# Shaping a minibinder for a Rhizobium cyclic nucleotide-binding protein

The starting design was a helical minibinder of 92 residues: MKKILKKIKTFMEENGFEDVDADSFTDESEEKIKKIFESANEMAEEVMEEVEEEEDDDDDDDDDMIVALVRMAQALLRMVRLGFLLRELKSQ

Its target was a cyclic nucleotide-binding domain-containing protein from Rhizobium: MSLKSDIDLLSRVPLFRGMNDEQLRLLAFGADKRQLTRGHTLFTPGTRVSTAFVVASGAIGLATPTRQGNRRLEDAGPGSLLCELALISEHECSLTAVAVEDSEVLQVTRSLFSRLMEEFPQVAVVLDQRIRDNLNRMIGELSRIETKFNS

Every structure and binding outcome here was computed, and none was measured.

The binder's third helix supplied most of the interface. M72, L76 and M79 lay along a largely hydrophobic stretch from target I131 to I145, while L82 nestled among target L15, L85, I88 and I131. R71, R78 and R87 formed salt bridges with target E74, E84 and D128, respectively. Helix 1 met target L142 and F149, and helix 2 reached the loop around target R67.

Residues belong to the binder unless labelled as the target's. Each candidate was made from the best design so far, called the parent.

1. Relative to the parent, L5Y/K9Q/L76D was predicted to weaken the interaction. L5 had rested against target F149, K9 had hydrogen-bonded to target N150, and L76 had sat among target L135, M138 and I139. The candidate could not be placed reliably. Burying aspartate in that greasy patch is a plausible cause, though it was not tested alone.

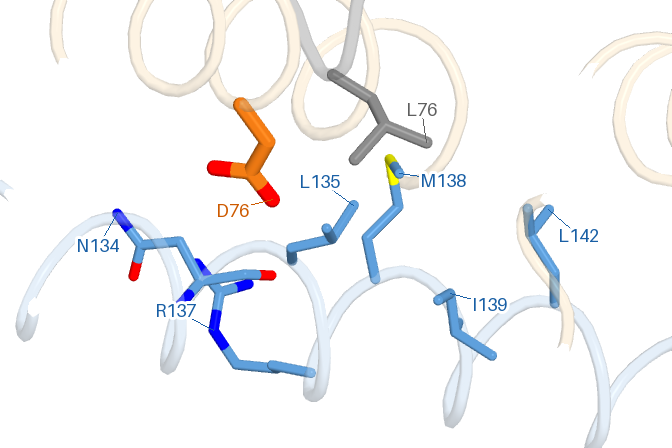
L76D near target L135, M138 and I139, with the old side chain gray, the new one orange and target residues blue. These views use one predicted model apiece and draw its polar contacts as dashes; the text goes by what most predictions agree on, which may be fewer bonds.

2. The D19F/L82F candidate showed poorer predicted binding. D19 in helix 1 had lacked a steady partner, whereas L82 had been surrounded by hydrophobic target side chains. No dependable binding arrangement emerged, perhaps because a ring at position 82 crowded a space suited to leucine.

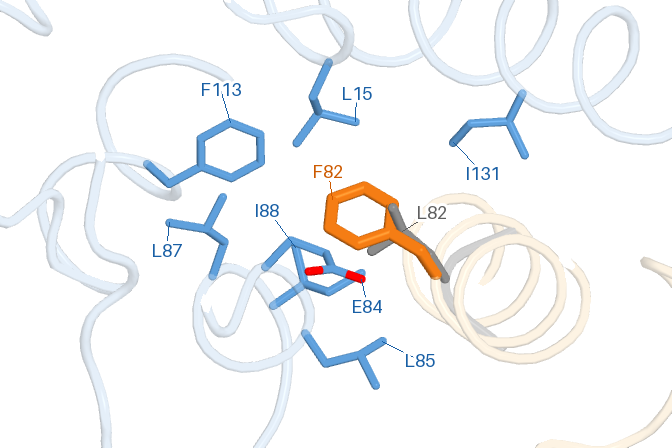
L82F among target L15, L85, I88 and I131.

3. The I8L candidate was expected to bind more weakly than the parent. I8 in helix 1 had made no lasting target contact, yet with leucine the binder's placement became uncertain. The contacts do not explain this.

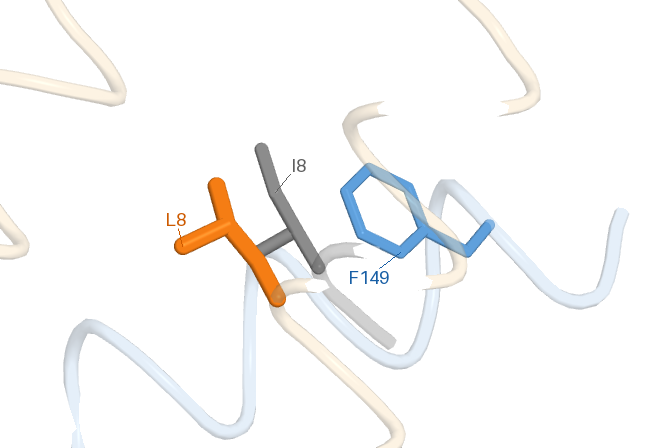
I8L near target F149, with the candidate laid onto the parent's pose.

4. Compared with the parent, V20I/F25L left the modelled interaction about as strong. In the loop after helix 1, position 20 grazed target I139 before and after, while the smaller L25 kept little of phenylalanine's contact with it. A75 gained contact with target M138 and A22 lost its backbone hydrogen bond to target N136, possibly offsetting each other. The parent stayed.

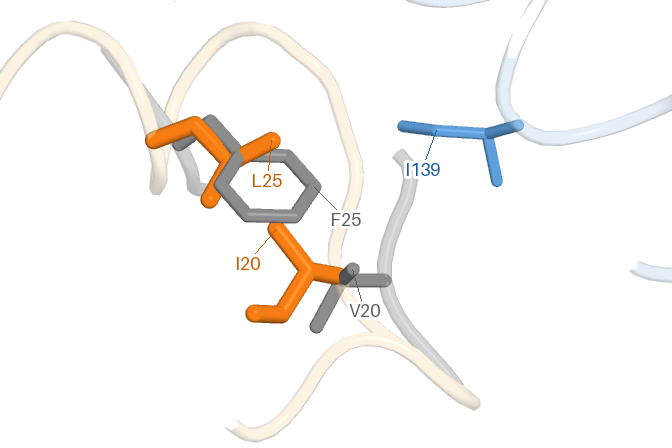
V20I and F25L beside target I139.

5. The R81V/L82Y candidate had poorer computed binding. R81 had leaned on target L85, beside the pocket holding L82, and the new complex was too uncertain to read. Another aromatic at position 82 faring badly suggested limited room, although neither ring was tried alone.

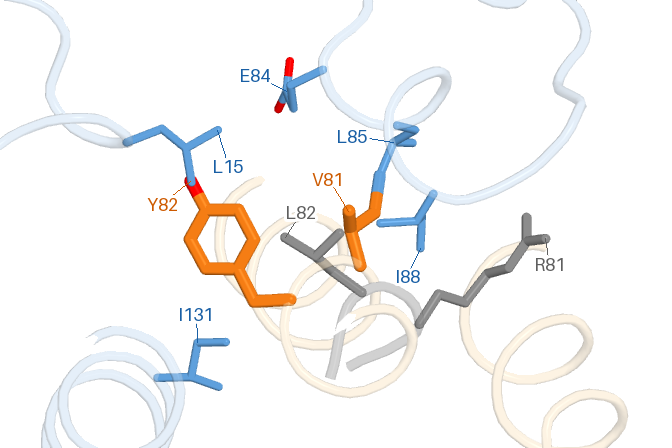
R81V and L82Y with target L15, L85, I88 and I131.

6. The K9A/E52R/A75P candidate was predicted to bind less tightly than the parent. It had no reliable position on the target. Alanine removed the side chain bonded to target N150, arginine reversed a charge beside target T66 and Q68, and proline may have distorted helix 3 where A75 had skimmed target M138.

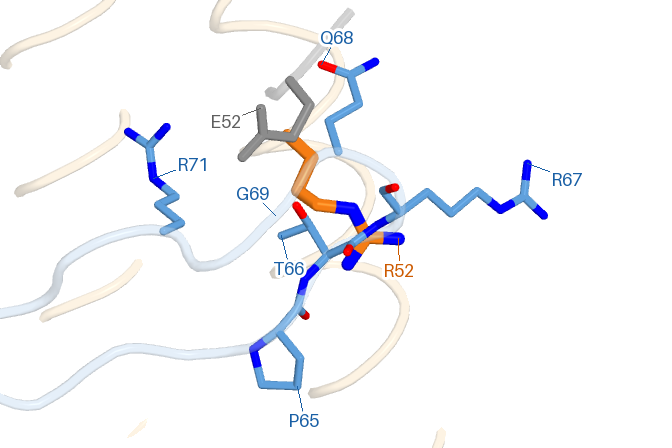
E52R near target T66, R67 and Q68, with the candidate laid onto the parent's pose.

7. Against the parent, D19F/G83L strengthened the predicted interaction. F19 reached target L135, where aspartate had made no steady contact, and L83 in helix 3 settled against target I131, which glycine had only brushed. The binder shifted, and E13 and E18 no longer sat near the like-charged target E146. Added hydrophobic contact probably helped, and both changes were carried forward.

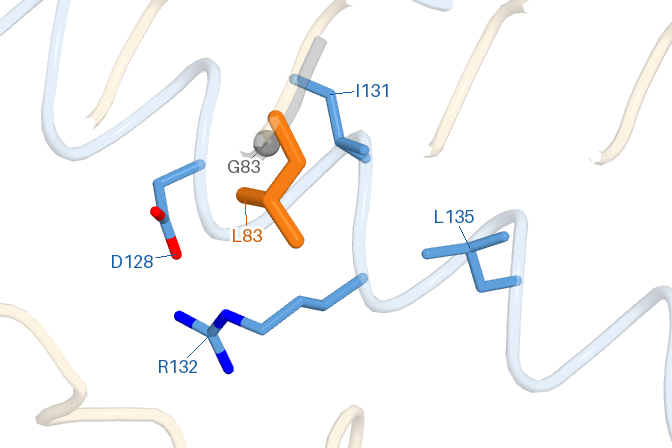
G83L with target D128, I131, R132 and L135.

8. The E53L candidate showed poorer modelled binding. E53 in helix 2 had no regular partner, and leucine only grazed target Q68. The binder moved, with F19 trading target L135 for target L142 and M12 leaving target I139. Leucine beside a polar loop apparently offered little in return.

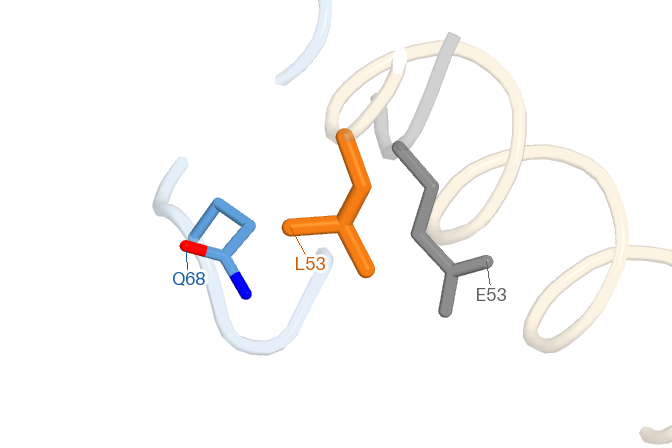
E53L near target Q68, with the parent laid onto the candidate's pose.

9. The D21Q/E55D candidate was expected to bind far more weakly than the parent. Loop position 21 had no steady contact either way. In helix 2, D55 kept the salt bridge to target R71 but lost glutamate's close fit against target T66 and R71, suggesting that reach mattered as well as charge.

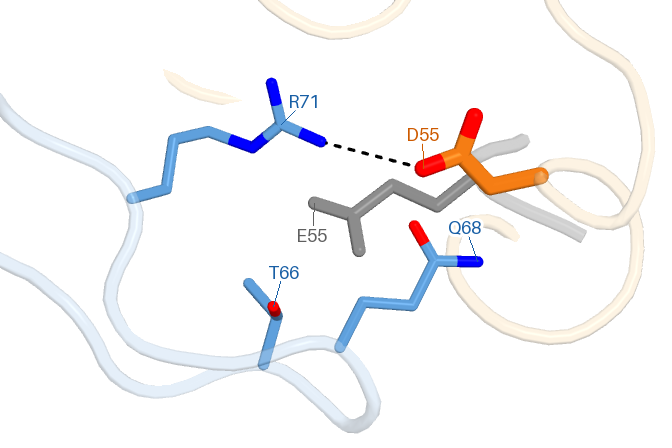
E55D beside target T66, Q68 and R71.

10. Relative to the parent, I8L/V67N made the computed interaction stronger. In helix 3, N67 exchanged valine's contact with target L73 for a hydrogen bond to target R71, and new hydrogen bonds formed nearby to target T64 and the backbone of target L73. Position 8 touched target L142 before and after. Since I8L alone had hurt earlier, asparagine seems the likelier contributor, though the parent had changed since then. Both changes were kept.

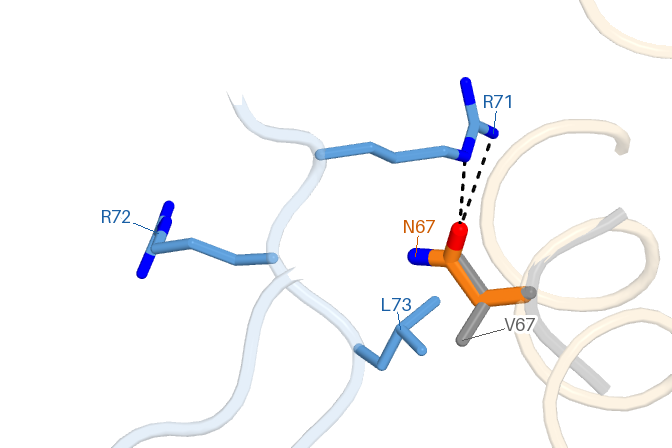
V67N alongside target R71, R72 and L73.

11. The M12T/F17Y/L86A candidate showed far poorer predicted binding. M12 had covered target I139 and L142, L86 had met target A124, L127 and D128, and F17 had no steady partner. No trustworthy complex emerged. Trimming L86 may have removed an anchor, but the changes cannot be separated.

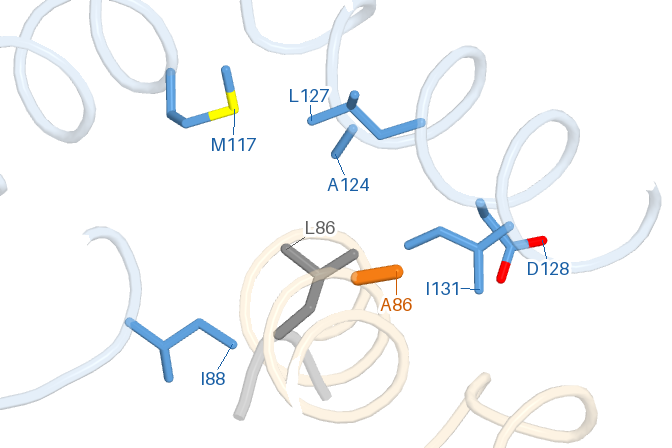
L86A near target A124, L127 and D128.

12. The L5F/V20S/R81K candidate was expected to bind more strongly than the parent. F5 retained leucine's contacts with target E146 and F149 and added target L142 and I145, a hydrophobic surface that plausibly suits a broad ring. S20 made a backbone hydrogen bond to target R132, which valine had only skimmed, and K81 stayed against target L85. This became the parent.

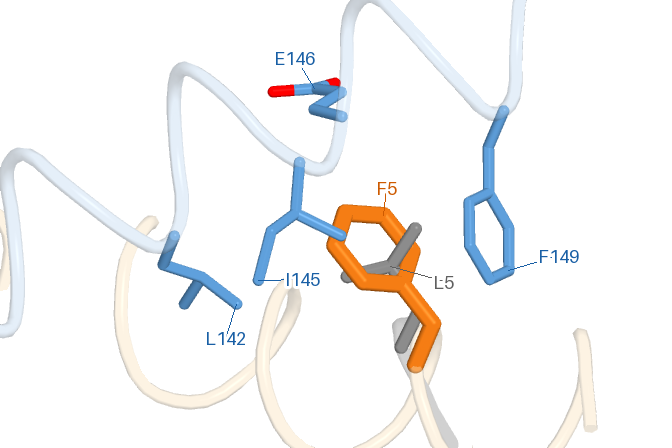
L5F with target L142, I145, E146 and F149.

13. Compared with the parent, L83F made the modelled interaction much weaker. The ring still met target I131 and R132 but lost leucine's contact with target D128. F25 also left target D128, and V80 left target L135. A site that accepted leucine in place of glycine apparently could not fit phenylalanine without disturbing its neighbours.

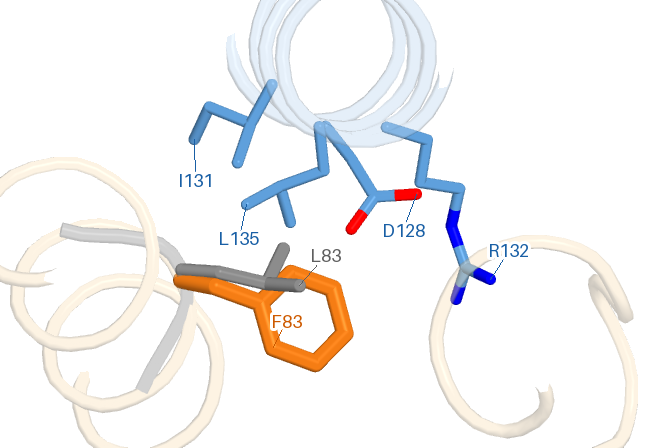
L83F beside target D128, I131 and R132.

14. The M12A candidate showed better computed binding. Alanine in helix 1 kept methionine's contact with target I139 and gave up target L142, so the contacts do not explain the gain. A compact, helix-favoring residue may simply have fitted more easily. The change was carried forward.

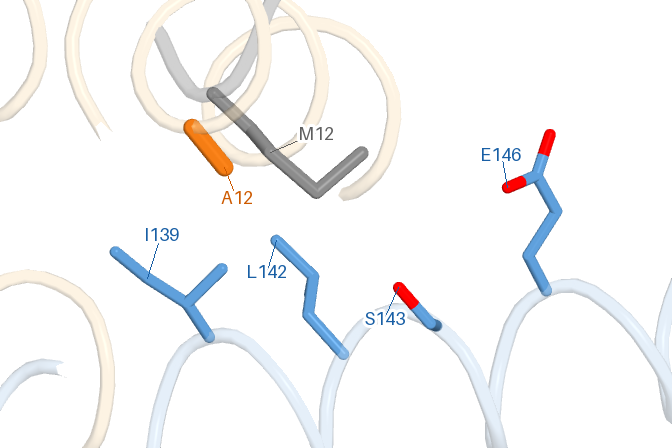
M12A near target I139 and L142.

15. The K81R/L85Y candidate was predicted to bind more weakly than the parent. R81 stayed against target L85 but lacked lysine's hydrogen bond to target H91. The binder's Y85 kept contact with target I88 and added target S89. That addition may have been outweighed in the loop, where D21 lost its backbone hydrogen bond to target R132 and F25 left target A124 and V125.

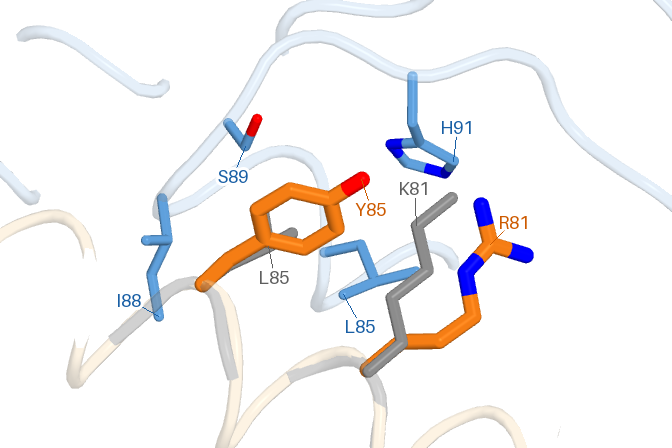
K81R and L85Y with target L85, I88, S89 and H91.

16. Against the parent, F5T/L8R/A12R greatly weakened the predicted interaction. These helix 1 positions had covered the stretch from target I139 to F149, and none of the replacements held a steady contact. The binder shifted, and K9 lost its salt bridge to target E146. Polar and charged side chains probably suited this oily face poorly.

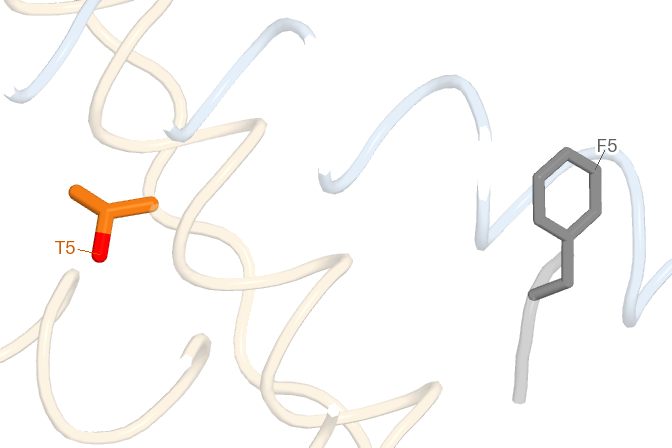
F5T with the parent laid onto the candidate's pose and no target residue close enough to draw.

17. The L8M/F19Y/L86F candidate showed far poorer modelled binding. M8 still touched target L142, and F86 added target I88, M117 and I131 to leucine's contacts. Y19, however, moved to target S143, abandoning target L135 and I139 and the backbone hydrogen bond to target N136. Its hydroxyl may have been unwelcome in that hydrophobic site, or F86 may have caused crowding.

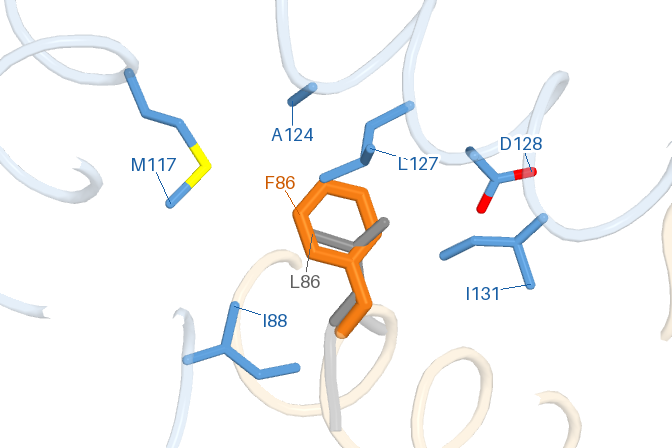
L86F among target I88, M117, A124, L127, D128 and I131.

The best design was candidate 14, which carried L5F/I8L/M12A/D19F/V20S/V67N/R81K/G83L and was predicted to bind far better than the start, with a confidently modelled interface: MKKIFKKLKTFAEENGFEFSDADSFTDESEEKIKKIFESANEMAEEVMEEVEEEEDDDDDDDDDMINALVRMAQALLRMVKLLFLLRELKSQ

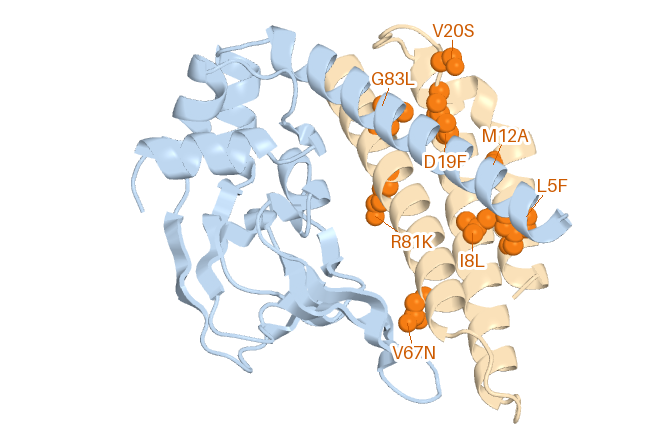
The final complex, with the target pale blue, the binder pale orange and side chains that differ from the start as orange spheres.

For this target, the predictions favored a hydrophobic face on helix 3, with M72, L76, M79, L83 and L86 following the surface from target A124 to L142, and L82 tucked beside target L15 and L85. On helix 1 they favored phenylalanine at positions 5 and 19, leucine at 8 in that setting, and a small alanine at 12.

Around this core they favored polar side chains able to reach their partners: E55 and N67 to target R71, R78 to target E84, K81 to target H91, and K9 to target E146.

The clearest things to avoid, each tested alone, were phenylalanine at 83 and leucine at 53. Combined changes also argued, less directly, against rings at 82, tyrosine at 19, alanine or phenylalanine at 86, a shorter acid at 55, proline within helix 3, and charge on either hydrophobic face.